# Reshaping a nanobody against a Sphingomonas DUF3175 protein

A phenylalanine on a helix of the Sphingomonas DUF3175 domain-containing protein lay at the center of this binding site, with side chains from all three of the nanobody's binding loops (CDRs) gathered around it. All structures and outcomes described here were computed, and none was measured in an assay.

Target sequence: MAAAHKWSLDVTEHSDALDLEKDVFTRDDPRAIALSLKRSAEHSHRRKGTPFQSAMSMLTFYINRAGEDLPAKQKKVLEKAKEELRAAFGR

Starting nanobody: QVQLQESGGGLVQAGGSLRLSCAASGSISSFDAMGWYRQAPGKQRELVAVIVFGAIRYADSVKGRFTISRDNAKNTVYLQMDSLRPEDTAVYYCNAALYEDPGREYWGQGTQVTVSS

Predicted structure:
């Protein structure tokens, strides 16, 4: 039932929405989260800063707005993802 | 330039259902976060449900009873509220934000939900 259809694959291509990978903020591997955000930021048409600034802003935005009730484990994963993001961009 | 308009509030008996809608109009066609907050008289505003980059979070008090959803084509967020309790009585506010400007949030005017016993 869940067939992908090419004509609908890029709805965000015609808007200013970000192309974030599915479930990026719920993954349990900080490096996987960071690399996913790096890819999204590098391919974003909305970016106003460097790709690093954009990726870090997306991560921080999520933590601040969804994060007050996040499980402690996931909050730690996301905070470590900040460090992995810095490493991925050579910072 | 950006307006959020809530609708769907009203009076309902306990155990009943309501569906709130929040339509965004103006210069921003897509938001990175959209969600619902509520404020009962004499209480602080509290989160009900939020979608941030497509990920959904609920307050514990509404889990299993409320469902948030979003129609990106209409720039609209919905709150389906089932199994309503008198404790859900509040003004419900729509909220939206963009990741590039975290200090700028957009708020609707609010819609009253009243649940009678």
């Amino acid at each position: 039932m869940a067939a992908a259809h090419k004509w609908s694959l890029d709805v965000t291509e015609h808007s200013d929405a970000l192309d974030l990978e599915k479930d990026v903020f719920t993954r349990d591997d900080p490096r996987a989260i960071a690399l996913s955000l790096k890819r999204s930021a590098e391919h974003s048409h909305r970016r106003k800063g460097t790709p690093f600034q954009s990726a870090m802003s997306m991560l921080t935005f999520y933590i601040n707005r969804a994060g007050e009730d996040l499980p402690a484990k996931q909050k730690k994963v996301l905070e470590k993802a900040k460090e992995e993001l810095r490493a991925a961009f050579g910072r | 330039q950006v307006q959020l308009q809530e609708s769907g509030g009203g009076l309902v008996q306990a155990g009943g259902s309501l569906r709130l809608s929040c339509a965004a109009s103006g210069s921003i066609s897509s938001f990175d976060a959209m969600g619902w907050y509520r404020q009962a008289p004499g209480k602080q505003r509290e989160l009900v449900a939020v979608i941030v980059f497509g990920a959904i979070r609920y307050a514990d008090s509404v889990k299993g009873r409320f469902t948030i959803s979003r129609d990106n084509a209409k720039n609209t967020v919905y709150l389906q509220m089932d199994s309503l309790r008198p404790e859900d009585t509040a003004v419900y506010y729509c909220n939206a934000a963009l990741y590039e400007d975290p200090g700028r949030e957009y708020w609707g005017q609010g819609t009253q939900v009243t649940v009678s016993s």

Numbering runs sequentially along each chain and follows no antibody scheme. The central residue was the target's Phe61, accompanied on the helices by Phe25, Met58, Tyr62 and Arg65, and flanked by loops bearing Leu18, Leu20, Arg46 and Asp69. Each variant was built on the current lead and compared with it.

## L98E/Y99G

The calculation strongly disfavored L98E/Y99G, two changes in CDR3. The binder's Leu98 had only grazed the target, but Tyr99 had lain against the target's Leu18, Arg46, Ser57, Met58 and Phe61 and hydrogen-bonded to Ser54. The variant could not be placed reliably. Glycine has no side chain to fill that space, a plausible cause, although the new glutamate may have contributed.

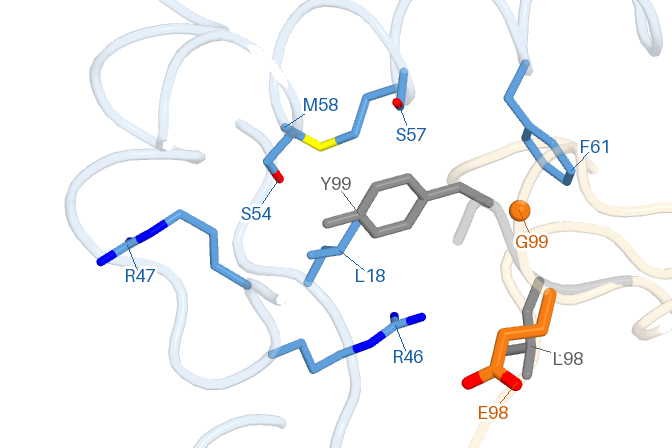
L98E/Y99G laid onto the earlier pose near target Arg46, Ser54 and Phe61, with old side chains gray, new ones orange and target residues blue. Here and below, any dashes link polar atoms that lie close in one sampled model; the text goes by what most predictions agree on, which may be fewer bonds.

## V52L/Y99L

V52L/Y99L was heavily disfavored by the calculation. In CDR2, Val52 had rested against the target's Phe61, Tyr62 and Arg65. Both replacements were hydrophobic, yet no dependable pose emerged. Leucine branches differently from valine and lacks tyrosine's ring and hydroxyl, so either change could have spoiled the fit.

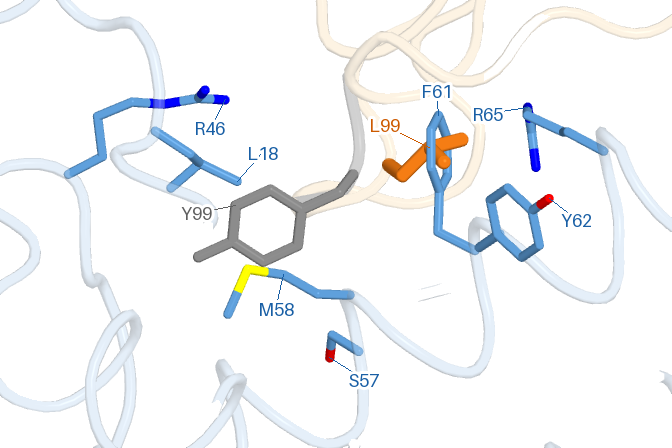
Y99L superimposed on the earlier pose, with target Leu18, Met58 and Phe61.

## R57L

On its own, R57L was sharply disfavored. This CDR2 arginine had touched the target's Ala66 and Leu70 and hydrogen-bonded to the backbone of Asp69. Leucine is shorter and its side chain cannot donate a hydrogen bond, which may explain why the modelled complex became uncertain.

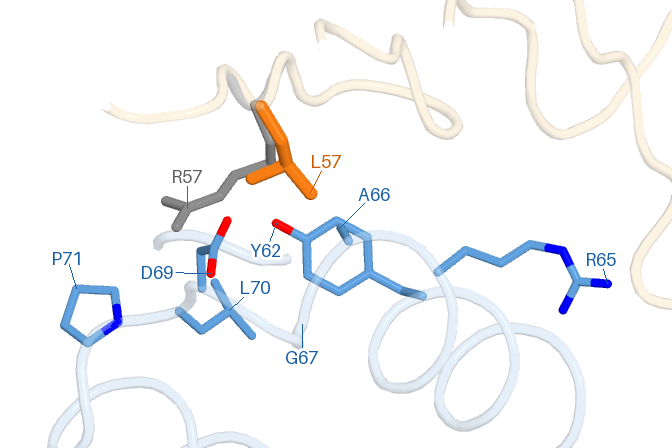
R57L laid onto the earlier pose beside target Ala66, Asp69 and Leu70.

## R57F

The calculation also strongly disfavored R57F, and again found no trustworthy pose. Phenylalanine offered more surface than leucine but still no donor for the target's Asp69 backbone. Hydrophobic bulk apparently could not substitute for arginine's polar tip.

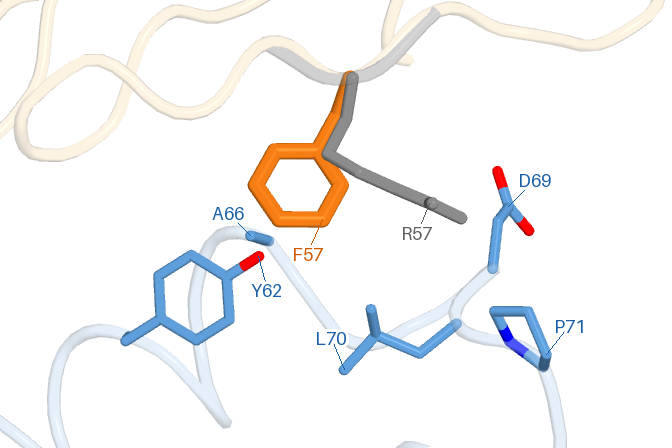
R57F overlaid on the earlier pose near target Tyr62, Asp69 and Leu70.

## V52E/Y99V

V52E/Y99V was disfavored by a wide margin, with no reliable placement on the target. Glutamate could in principle pair with the target's Arg65, but it put a charge where Val52 had met aromatic rings. Valine, meanwhile, was probably too short to cover the surface Tyr99 had occupied.

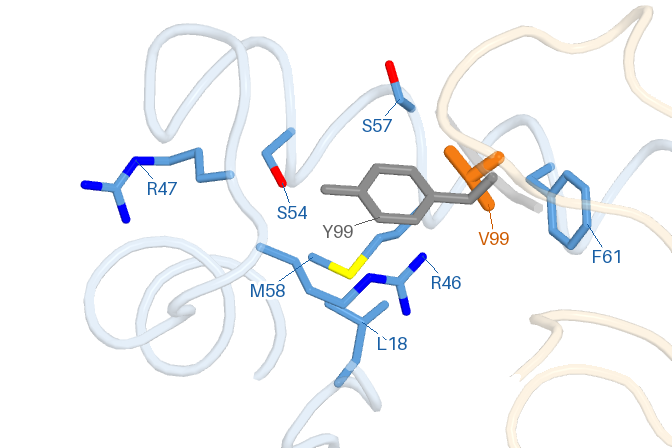
Y99V placed on the earlier pose among target Leu18, Ser54, Met58 and Phe61.

## Y99Q/P102D

The CDR3 pair Y99Q/P102D was strongly disfavored too. The backbone of the binder's Pro102 had hydrogen-bonded to the target's Arg65. Aspartate could have loosened the loop, while glutamine kept hydrogen-bonding ability at position 99 without the aromatic face. With the pose unresolved, their effects could not be separated.

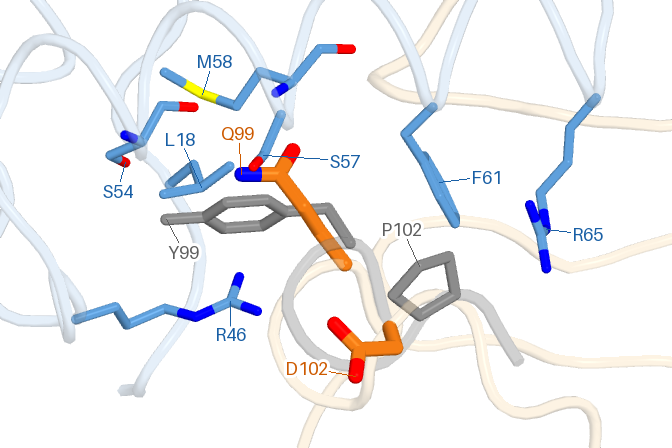
Y99Q/P102D laid onto the earlier pose, with target Ser54, Phe61 and Arg65.

## F53L/A59K

The calculation favored F53L/A59K, which became the current lead. In CDR2, Leu53 retained phenylalanine's contacts with the target's Leu20, Phe25, Met58 and Phe61 but gave up Leu18 and Tyr62. Lys59, like the alanine before it, only brushed the target's Asp69, while the binder's framework residue Asp60 gained a backbone hydrogen bond to Asp69.

Leucine may have settled more comfortably into the hydrophobic patch, or lysine may have offset the nearby negative charges. Neither change was tested alone.

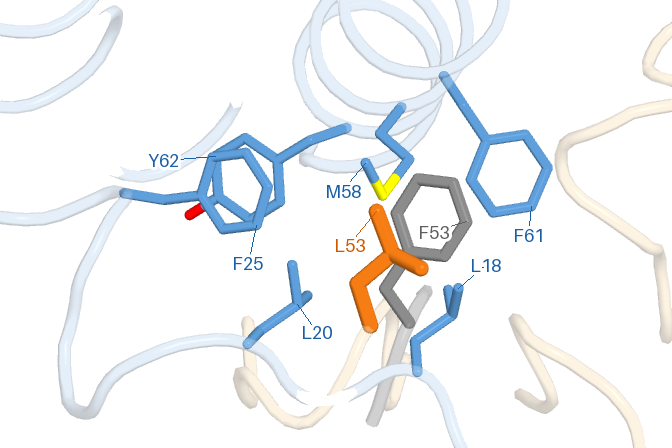
F53L among target Leu20, Phe25, Met58 and Phe61.

## A33T/Y99V

A33T/Y99V was heavily disfavored. In CDR1, Ala33 had sat against the target's Phe61 and Arg65, whereas threonine merely skimmed Ser57 in a shifted pose. Val99 exchanged tyrosine's contacts for a backbone hydrogen bond to the target's Gln53, and the binder's Leu53 left the target's Leu20. Crowding at position 33 or a gap at position 99 could have displaced the nanobody.

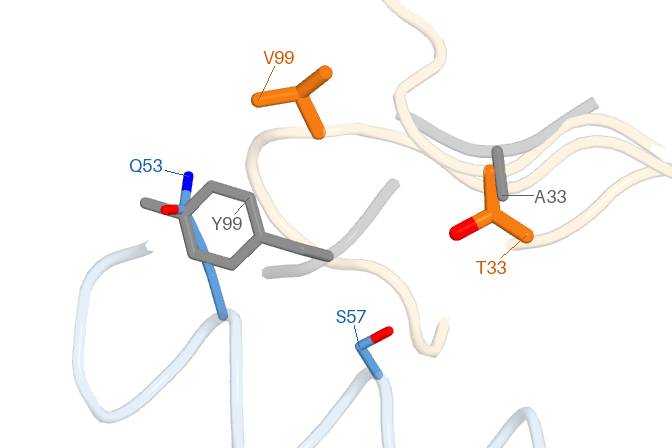
A33T/Y99V with the old binder laid onto the new pose, beside target Gln53 and Ser57.

## L53F/Y99D

The calculation strongly disfavored L53F/Y99D. Asp99 formed a salt bridge with the target's Lys48, hydrogen-bonded to Ser57 and still touched Phe61, but lost Leu18, Arg46, Ser54 and Met58. The binder moved, and its restored Phe53 reached only Met58 and Phe61. The new charge pair apparently did not compensate for the lost hydrophobic contact.

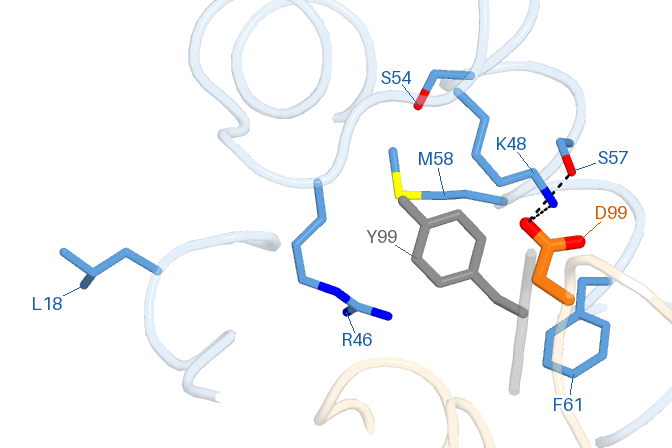
Y99D near target Lys48, Ser57 and Phe61.

## E100Y

E100Y, a single CDR3 change, was disfavored by a large margin. Glu100, initially paired with the target's Arg46, lay against Lys48 in the current lead. Tyrosine made only glancing contact with the target's Asp16. The pose shifted, CDR1 gained hydrogen bonds to the target's Glu13 and Ser15, and the binder's Asp32 lost its salt bridge with Arg46. An acidic side chain probably suited this basic loop better than a bulky neutral ring.

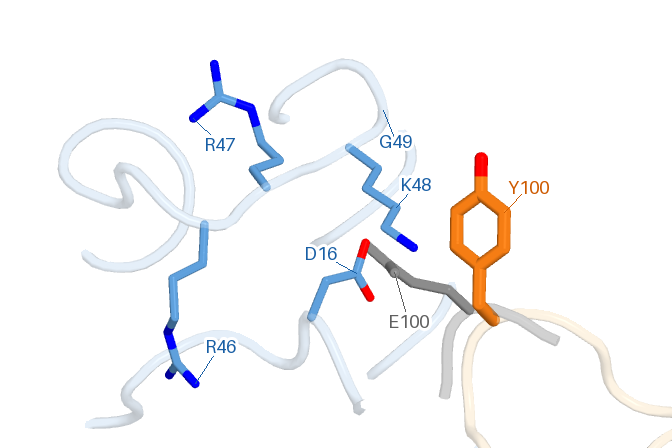
E100Y with target Asp16, Arg46 and Lys48.

## V52I

V52I was favored by the calculation and carried forward. Isoleucine touched the same target residues as valine: Phe61, Tyr62 and Arg65. It keeps valine's branch next to the backbone and adds one carbon, so it plausibly filled the same space more snugly.

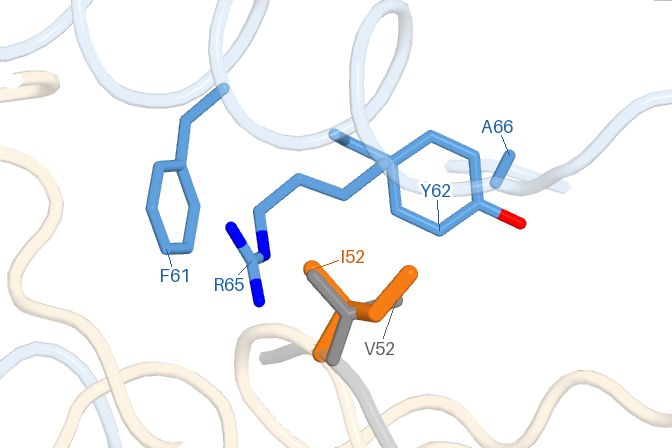
V52I against target Phe61, Tyr62 and Arg65.

## S29G/L98N

The calculation favored S29G/L98N, and both changes joined the current lead. In CDR1, Ser29 had hydrogen-bonded to the backbone of the target's Glu13, whereas glycine made no lasting contact. Asn98, like leucine, scarcely reached the target's Phe61. The contacts did not explain the gain.

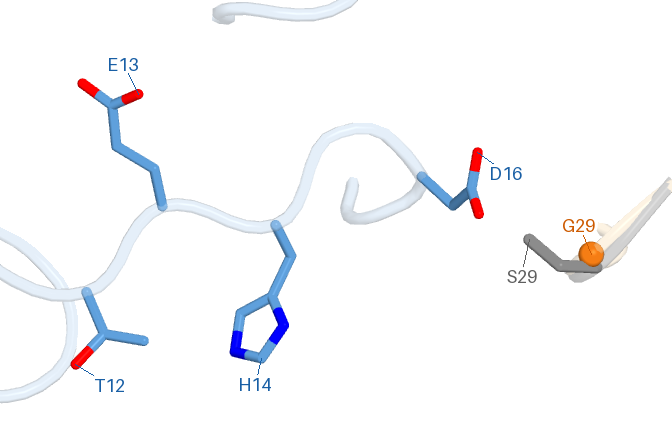
S29G near target Glu13 and His14.

## Y99R/E105R

Y99R/E105R was sharply disfavored. Arg99 hydrogen-bonded to the target's Ser57 and stayed against Met58 and Phe61, but lost Leu18, Arg46 and Ser54. Further along CDR3, Glu105's salt bridge with the target's Arg65 gave way to two positive charges side by side. The pose shifted and the binder's Asp32 parted from Arg46. Adding positive charge to an already basic site probably caused repulsion.

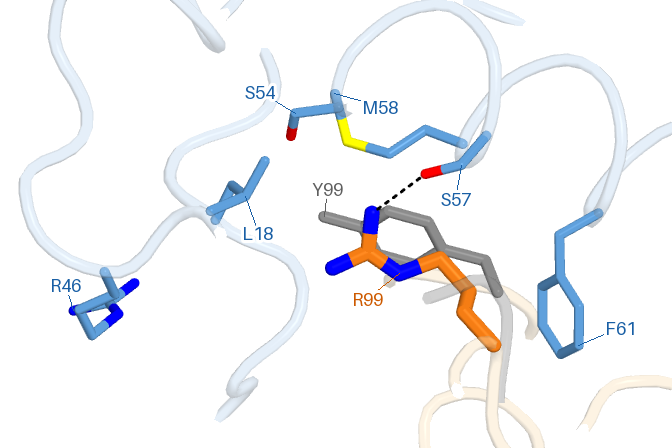
Y99R among target Arg46, Ser57, Met58 and Phe61.

## A33W/L53V

The calculation heavily disfavored A33W/L53V and gave it no dependable pose. Tryptophan may have been too large for Ala33's place against the target's Phe61 and Arg65. Valine may also have fallen short of the target's Leu20 and Phe25, which Leu53 had reached.

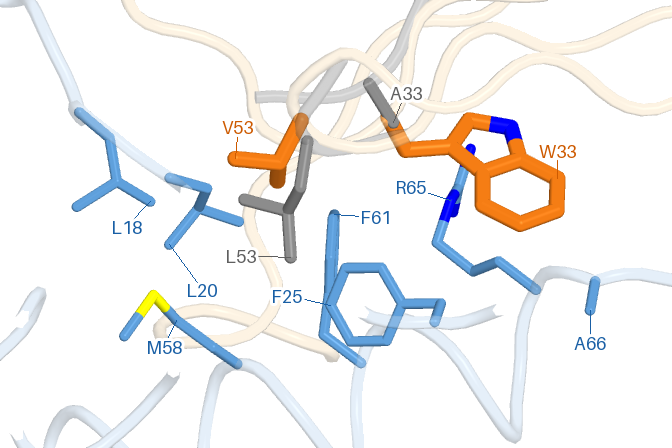
A33W/L53V laid onto the earlier pose near target Phe25, Phe61 and Arg65.

## G29L/R57Q

G29L/R57Q was disfavored, though not drastically. Leu29, like glycine, had no stable target contact. Gln57 preserved the hydrogen bond to the target's Asp69 backbone but lost arginine's contacts with Tyr62, Ala66 and Leu70, and the binder's Asp60 separated from Asp69. Considered alongside R57L and R57F, this suggested that both hydrogen bonding and reach mattered here, although Leu29 could have played a part.

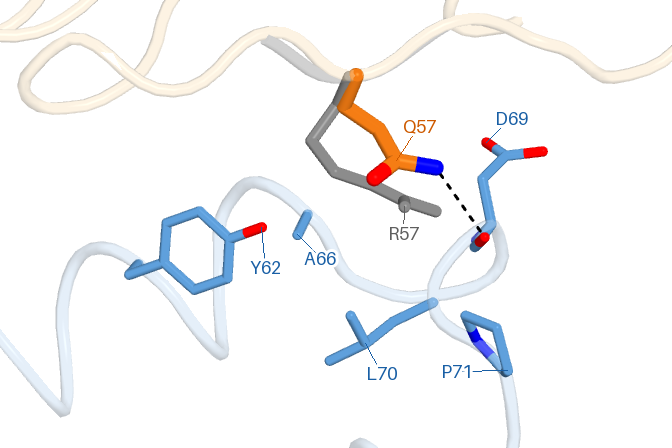
R57Q beside target Ala66, Asp69 and Leu70.

## I52F/Y99W

I52F/Y99W was strongly disfavored by the calculation, and its placement was uncertain. Both side chains grew at positions that had already lain against the target's Phe61, so crowding was plausible. Tryptophan also lacked the hydroxyl that Tyr99 had offered the target's Ser54.

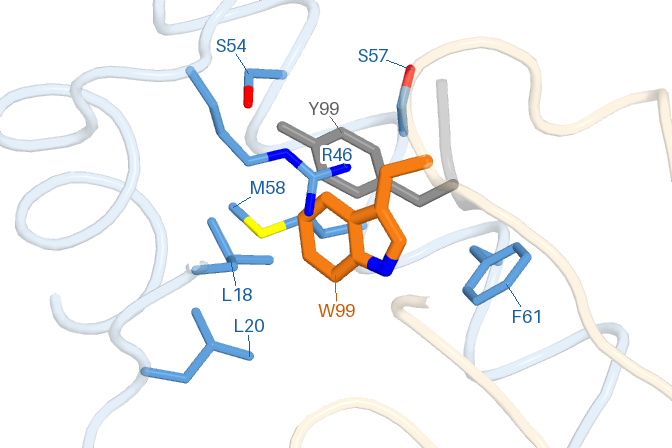
Y99W overlaid on the earlier pose among target Leu18, Ser54, Met58 and Phe61.

## What the predictions favor

The best design carried S29G/V52I/F53L/A59K/L98N. The calculation strongly favored it over the start and predicted its interface with confidence.

Final nanobody: QVQLQESGGGLVQAGGSLRLSCAASGSIGSFDAMGWYRQAPGKQRELVAVIILGAIRYKDSVKGRFTISRDNAKNTVYLQMDSLRPEDTAVYYCNAANYEDPGREYWGQGTQVTVSS

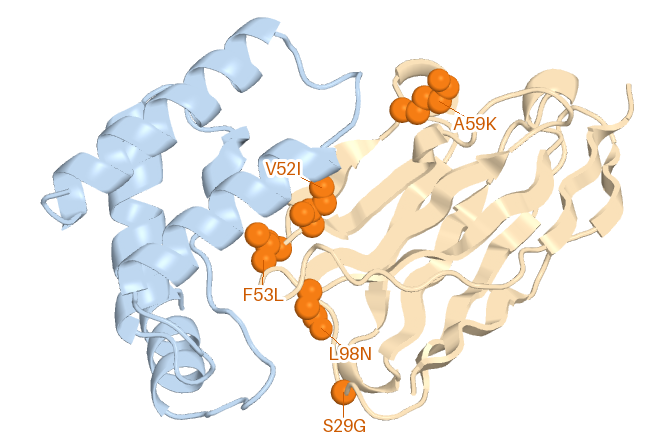
The whole final complex, with the target pale blue, the binder pale orange and side chains that differ from the start as orange spheres.

The predictions favor a closely fitted hydrophobic center around the target's Phe61: small alanines at binder positions 33 and 97, isoleucine at 52, leucine at 53 and tyrosine at 99. Tyr99 combines a broad ring with a hydrogen bond to the target's Ser54. Every variant that replaced it was strongly disfavored, although each also carried a second change.

Around that center, the predictions favor acidic binder residues facing the target's basic ones: Asp32 with Arg46, Glu100 with Lys48 and Glu105 with Arg65, which also hydrogen-bonds to the binder's Asn95. Position 57 is best served by arginine, long enough to lie along the target's Tyr62 and Leu70 while bonding to the backbones of Ala66 and Asp69.

The predictions argue against replacing Tyr99, putting a hydrophobic residue at 57 or exchanging Glu100 for a ring. Less certainly, because those changes came in pairs, they also discourage extra bulk at 33, a large ring or a charge at 52, and positive charge facing the target's Arg65.